Engineer: The target is a DUF1934 domain-containing protein from Negativicutes.

Target sequence: MKNVVVTIIGTQKDEQKEESRIELITLGRCYSKNGVNYILYKDSEISGLEGVTTMLKVYDKQVTLVRTGSVEHKQDFRLGEKSRSAYVTPYGTMQMSIVTNSLEITSDSITGIKDLDISYELEMNGQWQSANTLSISIREESKRGY

Starting minibinder: MSKEERIKELREAARHIYNLFRYQLNGGKITPERLVKLAEQLLGREFTEEEIEVVEEEWERLQ

The two are predicted to dock like this:
């Protein structure tokens, strides 16, 4: 298990063509087990969703995002497929669906995964919300305190 | 449940949905009108005009 810096860049474009972007940088861990690459990090304090841990399970042609803690969510990303999930909160459950339009996975000999790039469309409770991108970059944490 | 507790729950649910779009959906932006609708769906009831104003106030605070 390796200590890594996880850089997460997200974009969203809604039906009004309004765009938004966020960049999050956090410490995480990565490891491989049975041919699957795992990336694990705790959601930042700026998320407003304290006590949530995110795990990315990276397969050859699929990524599974799992959130646990104060929310529970498991979302599959498979190229060209609509995948349904439930987003469970203390206040209730929202039904989510995504359609994955692109899925690019770049390997690394040290971290297992170097870059992950996903483009998808989001639907919530049967209603289209946005076109999204998710970019995750992994680098090994330096011994010199960064 | 007291009115104060109901208003607190409403603010927390609204903040949760906002943060879901903003951070968990990786840069999502939500309109105040959509936030009200999703919060109604999440809590399983229609909001009064006062409750709608609470959600809209919370949306403003989160900007």
């Amino acid at each position: 298990m390796k200590n890594v810096v996880v850089t997460i860049i997200g974009t969203q474009k809604d039906e009004q063509k309004e765009e938004s972007r966020i960049e999050l940088i956090t410490l995480g861990r990565c490891y491989s087990k049975n041919g699957v690459n795992y990336i694990l990090y705790k959601d930042s304090e700026i998320s407003g969703l304290e006590g949530v841990t995110t795990m990315l399970k990276v397969y050859d042609k699929q990524v599974t995002l799992v959130r646990t803690g104060s929310v529970e969510h498991k979302q599959d990303f498979r190229l060209g497929e609509k995948s349904r999930s439930a987003y469970v909160t203390p206040y209730g459950t929202m039904q989510m669906s995504i359609v994955t339009n692109s899925l690019e996975i770049t390997s690394d000999s040290i971290t297992g995964i170097k870059d992950l790039d996903i483009s998808y469309e989001l639907e919530m409770n049967g209603q289209w919300q946005s076109a999204n991108t998710l970019s995750i970059s992994i680098r090994e944490e330096s011994k010199r305190g960064y | 449940m007291s009115k104060e507790e109901r208003i607190k729950e409403l603010r927390e649910a609204a903040r949760h949905i906002y943060n879901l779009f903003r951070y968990q959906l990786n840069g999502g932006k939500i309109t105040p009108e959509r936030l009200v609708k999703l919060a109604e769906q999440l809590l399983g009831r229609e909001f009064t005009e006062e409750e709608i104003e609470v959600v809209e106030e919370e949306w403003e605070r989160l900007q």

Analyst: All structures and binding effects discussed here come from computation rather than measurement.

Engineer: What does R22K/L43F do to the binder? R22, in its first helix, rests against the target's I22, and L43, in its second, grazes the target's Y91.

Analyst: Predicted affinity is about the same, so the starting design stays. K22 still meets I22, probably because lysine offers a similar long carbon stem. F43 finds no lasting contact.

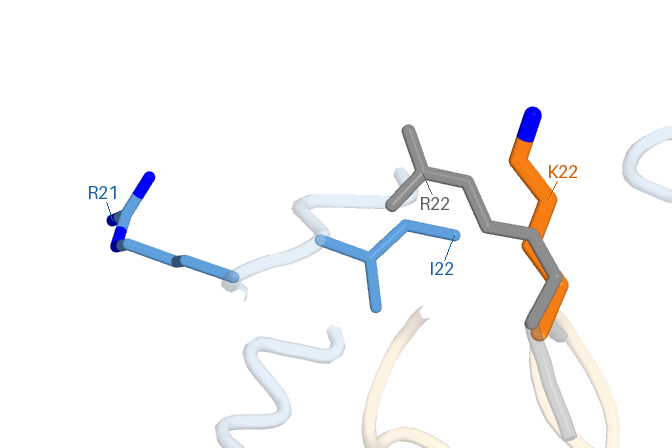
Binder substitution R22K beside target R21 and I22, with the old side chain gray, the new one orange and target residues blue. Each close-up shows one of several predicted models, with close polar atoms joined by dashes; the text follows the consensus of the predictions, so the two can differ.

Engineer: And E9L/R22D? E9, in the first helix, only brushes the target's Y91, while R22 has that I22 contact.

Analyst: The predicted effect is negative, and neither is kept. L9 packs against Y91, but D22 hardly reaches I22, and the binder's E12 loses its hydrogen bond to Y91. Aspartate may be too short, though either substitution could be responsible.

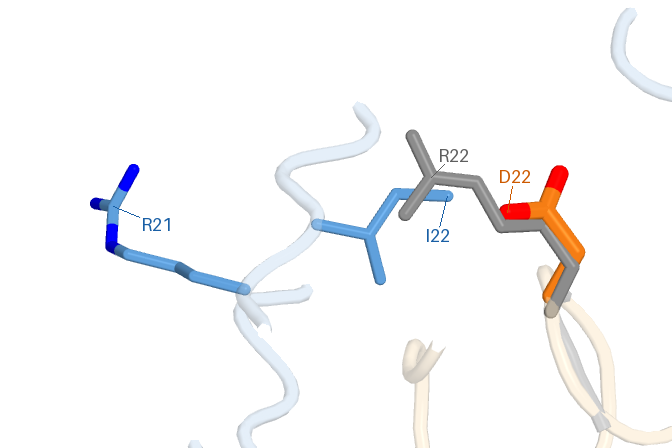
R22D near the target's R21 and I22.

Engineer: How about A13G/K37P? A13 sits against the target's Y91, and K37, in the second helix, skims the target's Q127.

Analyst: This scores below the starting design. Neither new residue holds a contact. Glycine removes the methyl group that met Y91, and both glycine and proline tend to destabilize helices, so there are several plausible causes.

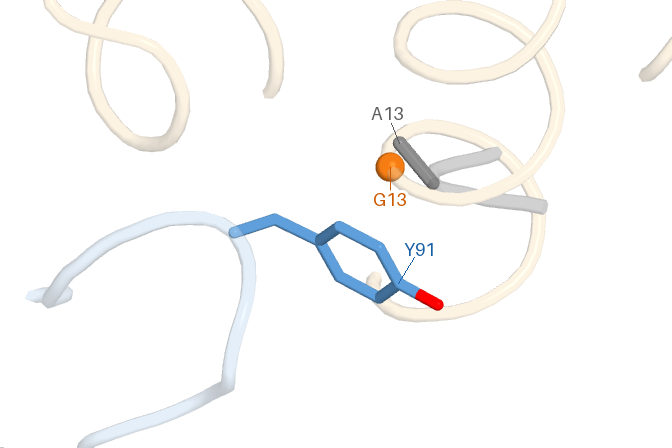
A13G next to the target's Y91.

Engineer: What about Q24P/K37S? Q24, in the binder's loop, touches the target's L49 and R67, hydrogen bonding to R67 through both side chain and backbone. K37 has just its faint Q127 contact.

Analyst: Predicted affinity is lower, so the starting design remains. The binder shifts, P24 only grazes the target's I22, and S37 has no steady partner. Binder residues L25 and N26 lose their packing on target L122 and L134. Giving up the R67 bonds with little in return may explain it, but K37S could contribute.

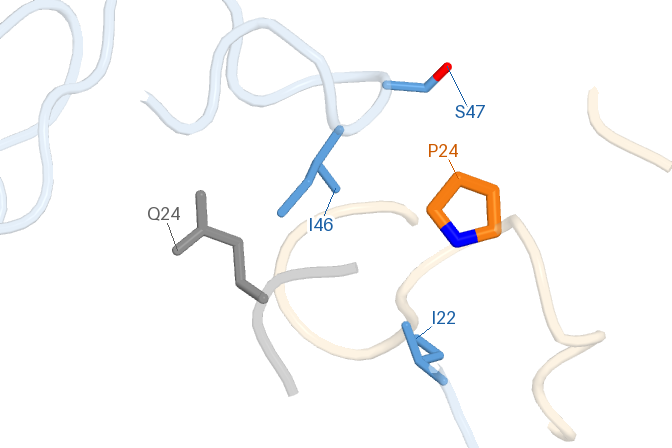
Q24P with target I22, I46 and S47, the old binder overlaid on the new pose.

Engineer: Now take H16Y/Q24P. H16, in the first helix, lies against the target's L49, Y87, T89 and Y91, and Q24 has its L49 contact and R67 bonds.

Analyst: The predicted effect is positive, making this the best design so far. The pose moves here too. Y16 packs against target L49, V71, T89, P90 and Y91, with a backbone hydrogen bond to Y87, while P24 settles on target I8 and I22. The larger ring may fill its site better and help seat the proline. Neither substitution appears alone, so the credit belongs to the pair.

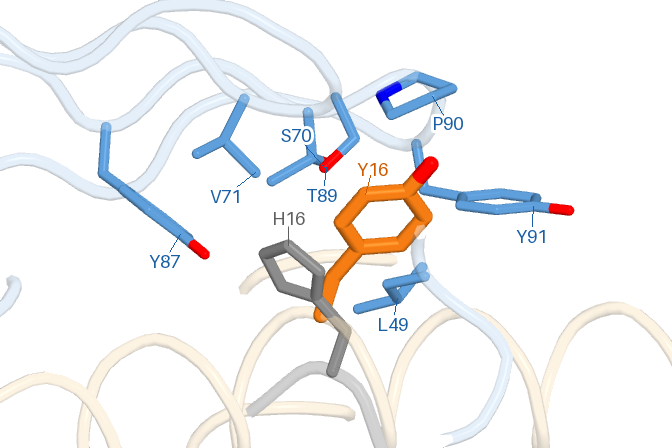
H16Y among target L49, V71, Y87, T89, P90 and Y91.

Engineer: With those carried forward, what does L25E do? This loop leucine now contacts the target's L65, R67 and F77, and its backbone bonds to Y120.

Analyst: It scores above the best design so far and takes its place. E25 forms a salt bridge with R67, packs on target L65 and L134, and makes backbone hydrogen bonds to Y120 and N132. Glutamate probably suits this spot because its carbon stem can touch the leucines while its charge pairs with the arginine.

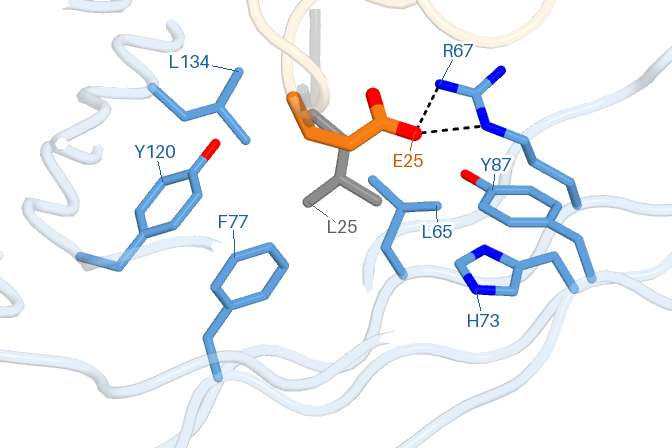
L25E with target L65, R67, F77, Y120 and L134.

Engineer: Next is L42Y. In the second helix, L42 leans on the target's Y91, G92 and T93.

Analyst: Predicted affinity is far lower, so leucine stays. Y42 retains those contacts and adds a hydrogen bond to target T89. However, the binder's A13 and Y16 lose their packing on Y91, and Y16 also leaves P90. The bulky ring seems to disturb how the first helix meets this target loop.

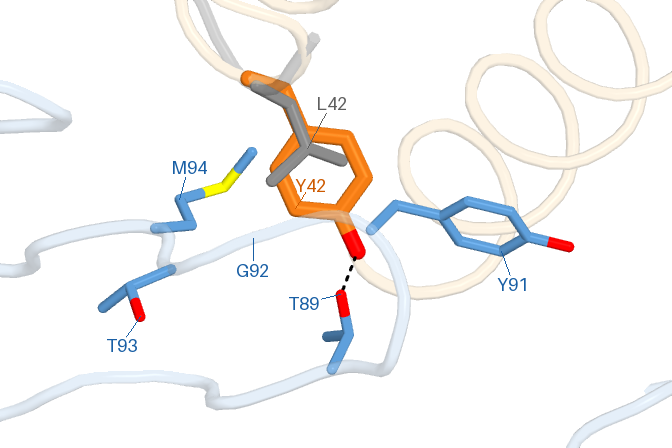
L42Y beside target T89, Y91, G92 and T93.

Engineer: And K29S/L42S? The loop's K29 touches the target's S20 and has a backbone bond to Q12, while L42 covers target Y91 through T93.

Analyst: The predicted effect is negative, and the pair is dropped. S29 adds hydrogen bonds to Q12 and S20, but S42 makes only glancing contact with Y91 through M94. K29S may play a part, yet together with the tyrosine result this suggests that position 42 prefers a medium-sized nonpolar side chain.

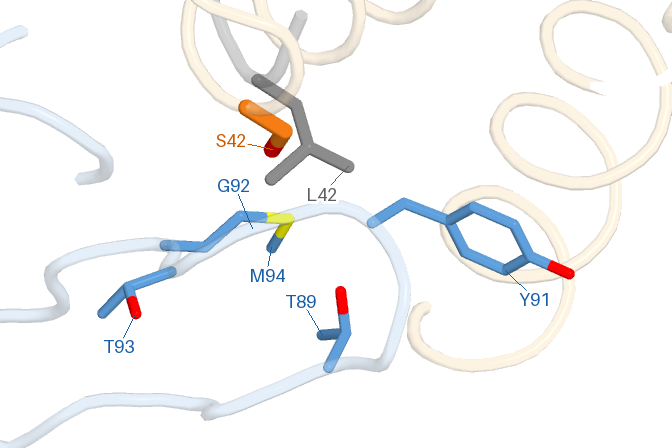
L42S by the target stretch from Y91 to M94.

Engineer: What happens with L20F/Y23S? L20, in the first helix, meets the target's V71 and Y87. Y23, in the loop, lies against target D43, I46, L49 and R67.

Analyst: Predicted affinity is higher, and this becomes the best design so far. F20 packs against target Y87, M96, L122 and M124, a largely hydrophobic patch that should welcome an aromatic ring. S23 trades the tyrosine's packing for a hydrogen bond to R67. Either or both could supply the gain.

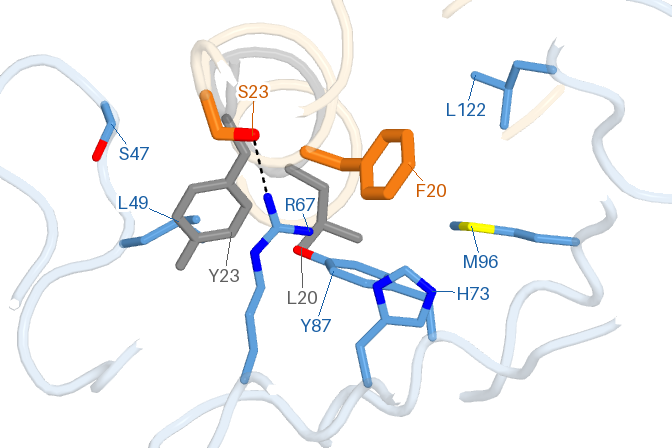
L20F/Y23S with target L49, R67, Y87, M96 and L122.

Engineer: From there, how does R22K/N26F fare? R22 now rests on the target's I46 and S47. The loop's N26 hydrogen bonds to target R67 and, through its backbone, to N132.

Analyst: It scores level with the best design so far, which stays. F26 spreads over target L65, R67, H73, Q75, F77, I98 and Y120, but the side-chain bond to R67 goes, and the binder's F20 loses L122. K22 only brushes I22 and I46. Gains and losses may cancel.

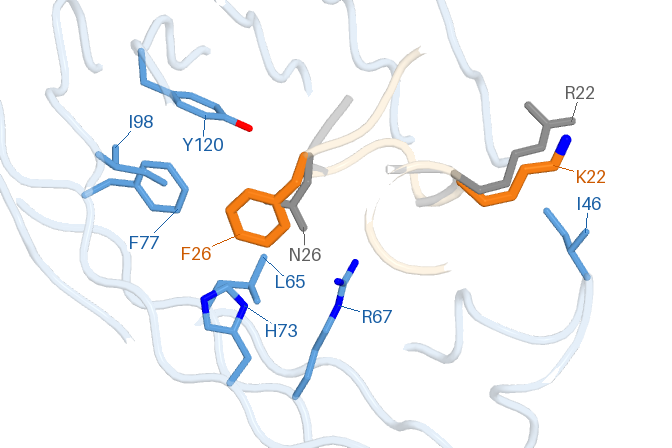
R22K/N26F with target I46, L65, R67, H73, F77 and Y120.

Engineer: What of P24Y/G27I, both in the loop? P24 packs on the target's I8, I22 and L24, and G27 passes lightly by target T11, Q12, S20, I22 and N132.

Analyst: The predicted effect is strongly negative, so both are discarded. Y24 reaches target I8, L24, Y41, D43 and S47, and I27 meets G10 and I22. Meanwhile the binder's N26 loses its bonds to R67 and N132, and E25 loses its packing on Y41. Proline and glycine may set a loop shape that these bulkier residues cannot reproduce.

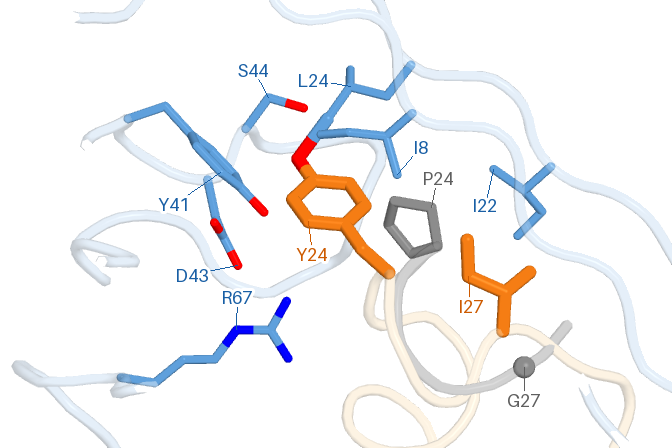
P24Y/G27I amid target I8, I22, L24, Y41 and D43.

Engineer: How about N26F/T31S? N26 has its bonds to target R67 and N132, while T31, also in the loop, has no regular target contact.

Analyst: Predicted affinity is essentially unchanged, and neither is adopted. S31 stays clear of the target. F26 makes the same broad contacts as before, again at the expense of the R67 bond and F20's contact with L122. In both pairings, the extra packing brings no net predicted gain.

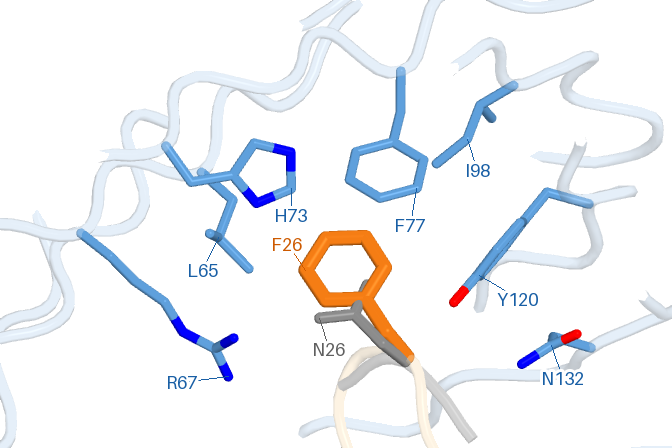
N26F among target L65, R67, H73, F77, I98 and Y120.

Engineer: What does L38K do? L38, in the second helix, lies against the target's M124.

Analyst: It scores below the best design so far, so L38 remains. K38 still touches M124 and adds a hydrogen bond to target Q129, but the binder's P24 loses I22 and N26 loses its R67 bond. A charge probably suits the methionine contact less well than leucine does.

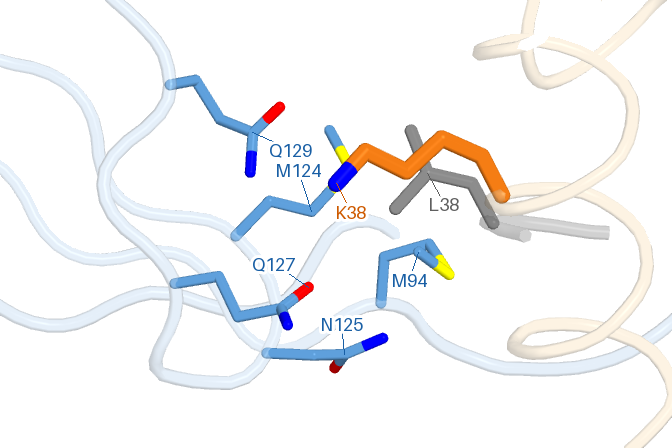
L38K near target M124 and Q129.

Engineer: And E9A/F20M? E9 now packs against the target's Y91, and F20 against Y87, M96, L122 and M124.

Analyst: Predicted affinity is much lower, and the pair is left behind. A9 still touches Y91. M20 contacts target Y87, M94, M96 and M124 but misses L122, and the binder's F21 loses M124. A flexible methionine may fill the patch less well than a flat ring, although E9A cannot be excluded as a cause.

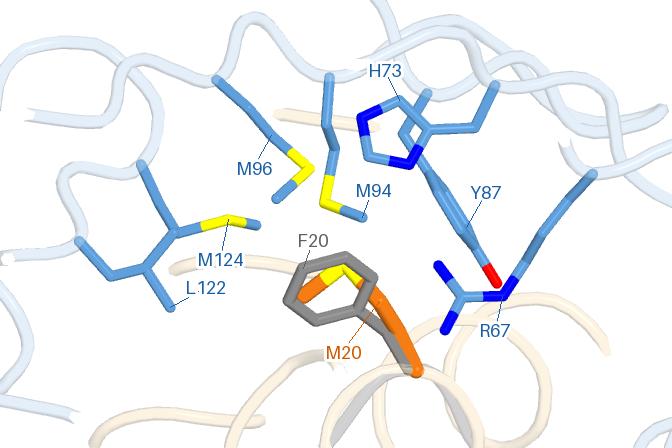
F20M with target Y87, M94, M96, L122 and M124.

Engineer: What about R22E/Q41R? R22 lies on the target's I46 and S47, while Q41, in the second helix, packs against target N125 and hydrogen bonds to it.

Analyst: The predicted effect is negative, so neither is kept. E22 makes only faint contact with target I22 and S47, and R41 touches N125 without the hydrogen bond. Either loss could matter. Both designs with an acid at position 22 fall behind, but each includes a second substitution.

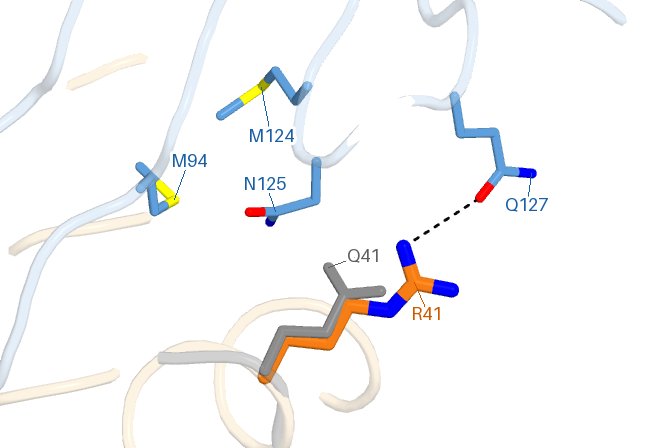
Q41R beside target M124, N125 and Q127.

Engineer: How does F20R fare? The phenylalanine being replaced sits on target Y87, M96, L122 and M124.

Analyst: It scores far below the best design so far. R20 keeps Y87 and M96 and hydrogen bonds to target Q75, but gives up L122 and M124. The binder's Y16 also loses target S70 and V71. The new bond probably cannot repay the cost of placing a charge in this hydrophobic patch.

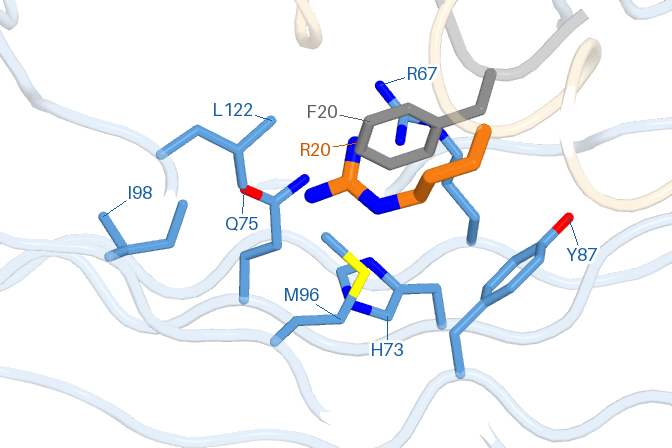
F20R with target Q75, Y87, M96 and L122.

Engineer: Which design comes out best overall?

Analyst: The one carrying H16Y/L20F/Y23S/Q24P/L25E. Its predicted affinity is far higher than the starting design's, and its interface is modelled with confidence.

Final sequence: MSKEERIKELREAARYIYNFFRSPENGGKITPERLVKLAEQLLGREFTEEEIEVVEEEWERLQ

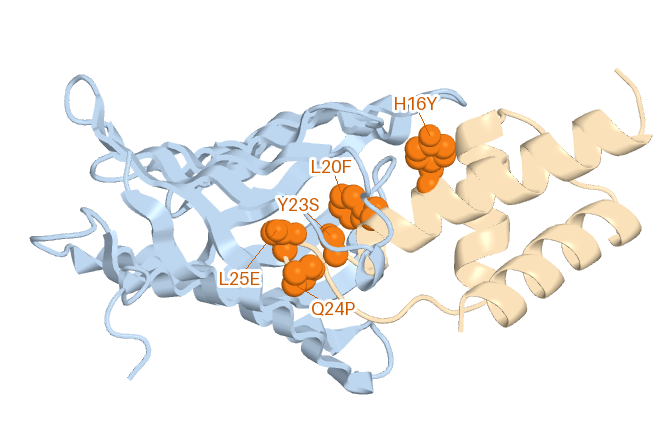
The whole final complex, with the target pale blue, the binder pale orange and side chains that differ from the start as orange spheres.

Engineer: So what does this target want from a binder?

Analyst: On the first helix, the predictions favor tyrosine at 16, along the target's T89 to Y91, and phenylalanine at 20, against Y87, M96, L122 and M124. In the loop, they favor glutamate at 25 to pair with the target's R67, flanked by S23 and N26, which hydrogen bond to that arginine. Proline at 24 covers target I8, I22 and L24. Of the adopted substitutions, only L25E is supported on its own.

On the second helix, they favor leucines at 38 and 42, against target M124 and the Y91 loop, with Q41 bonding to N125. They argue against arginine at 20, lysine at 38 and tyrosine at 42, all of which gain a hydrogen bond yet lower predicted affinity. On evidence from paired substitutions only, they also discourage bulk at 24 and 27, acids at 22, methionine at 20, serine at 42, and glycine or proline within the helices.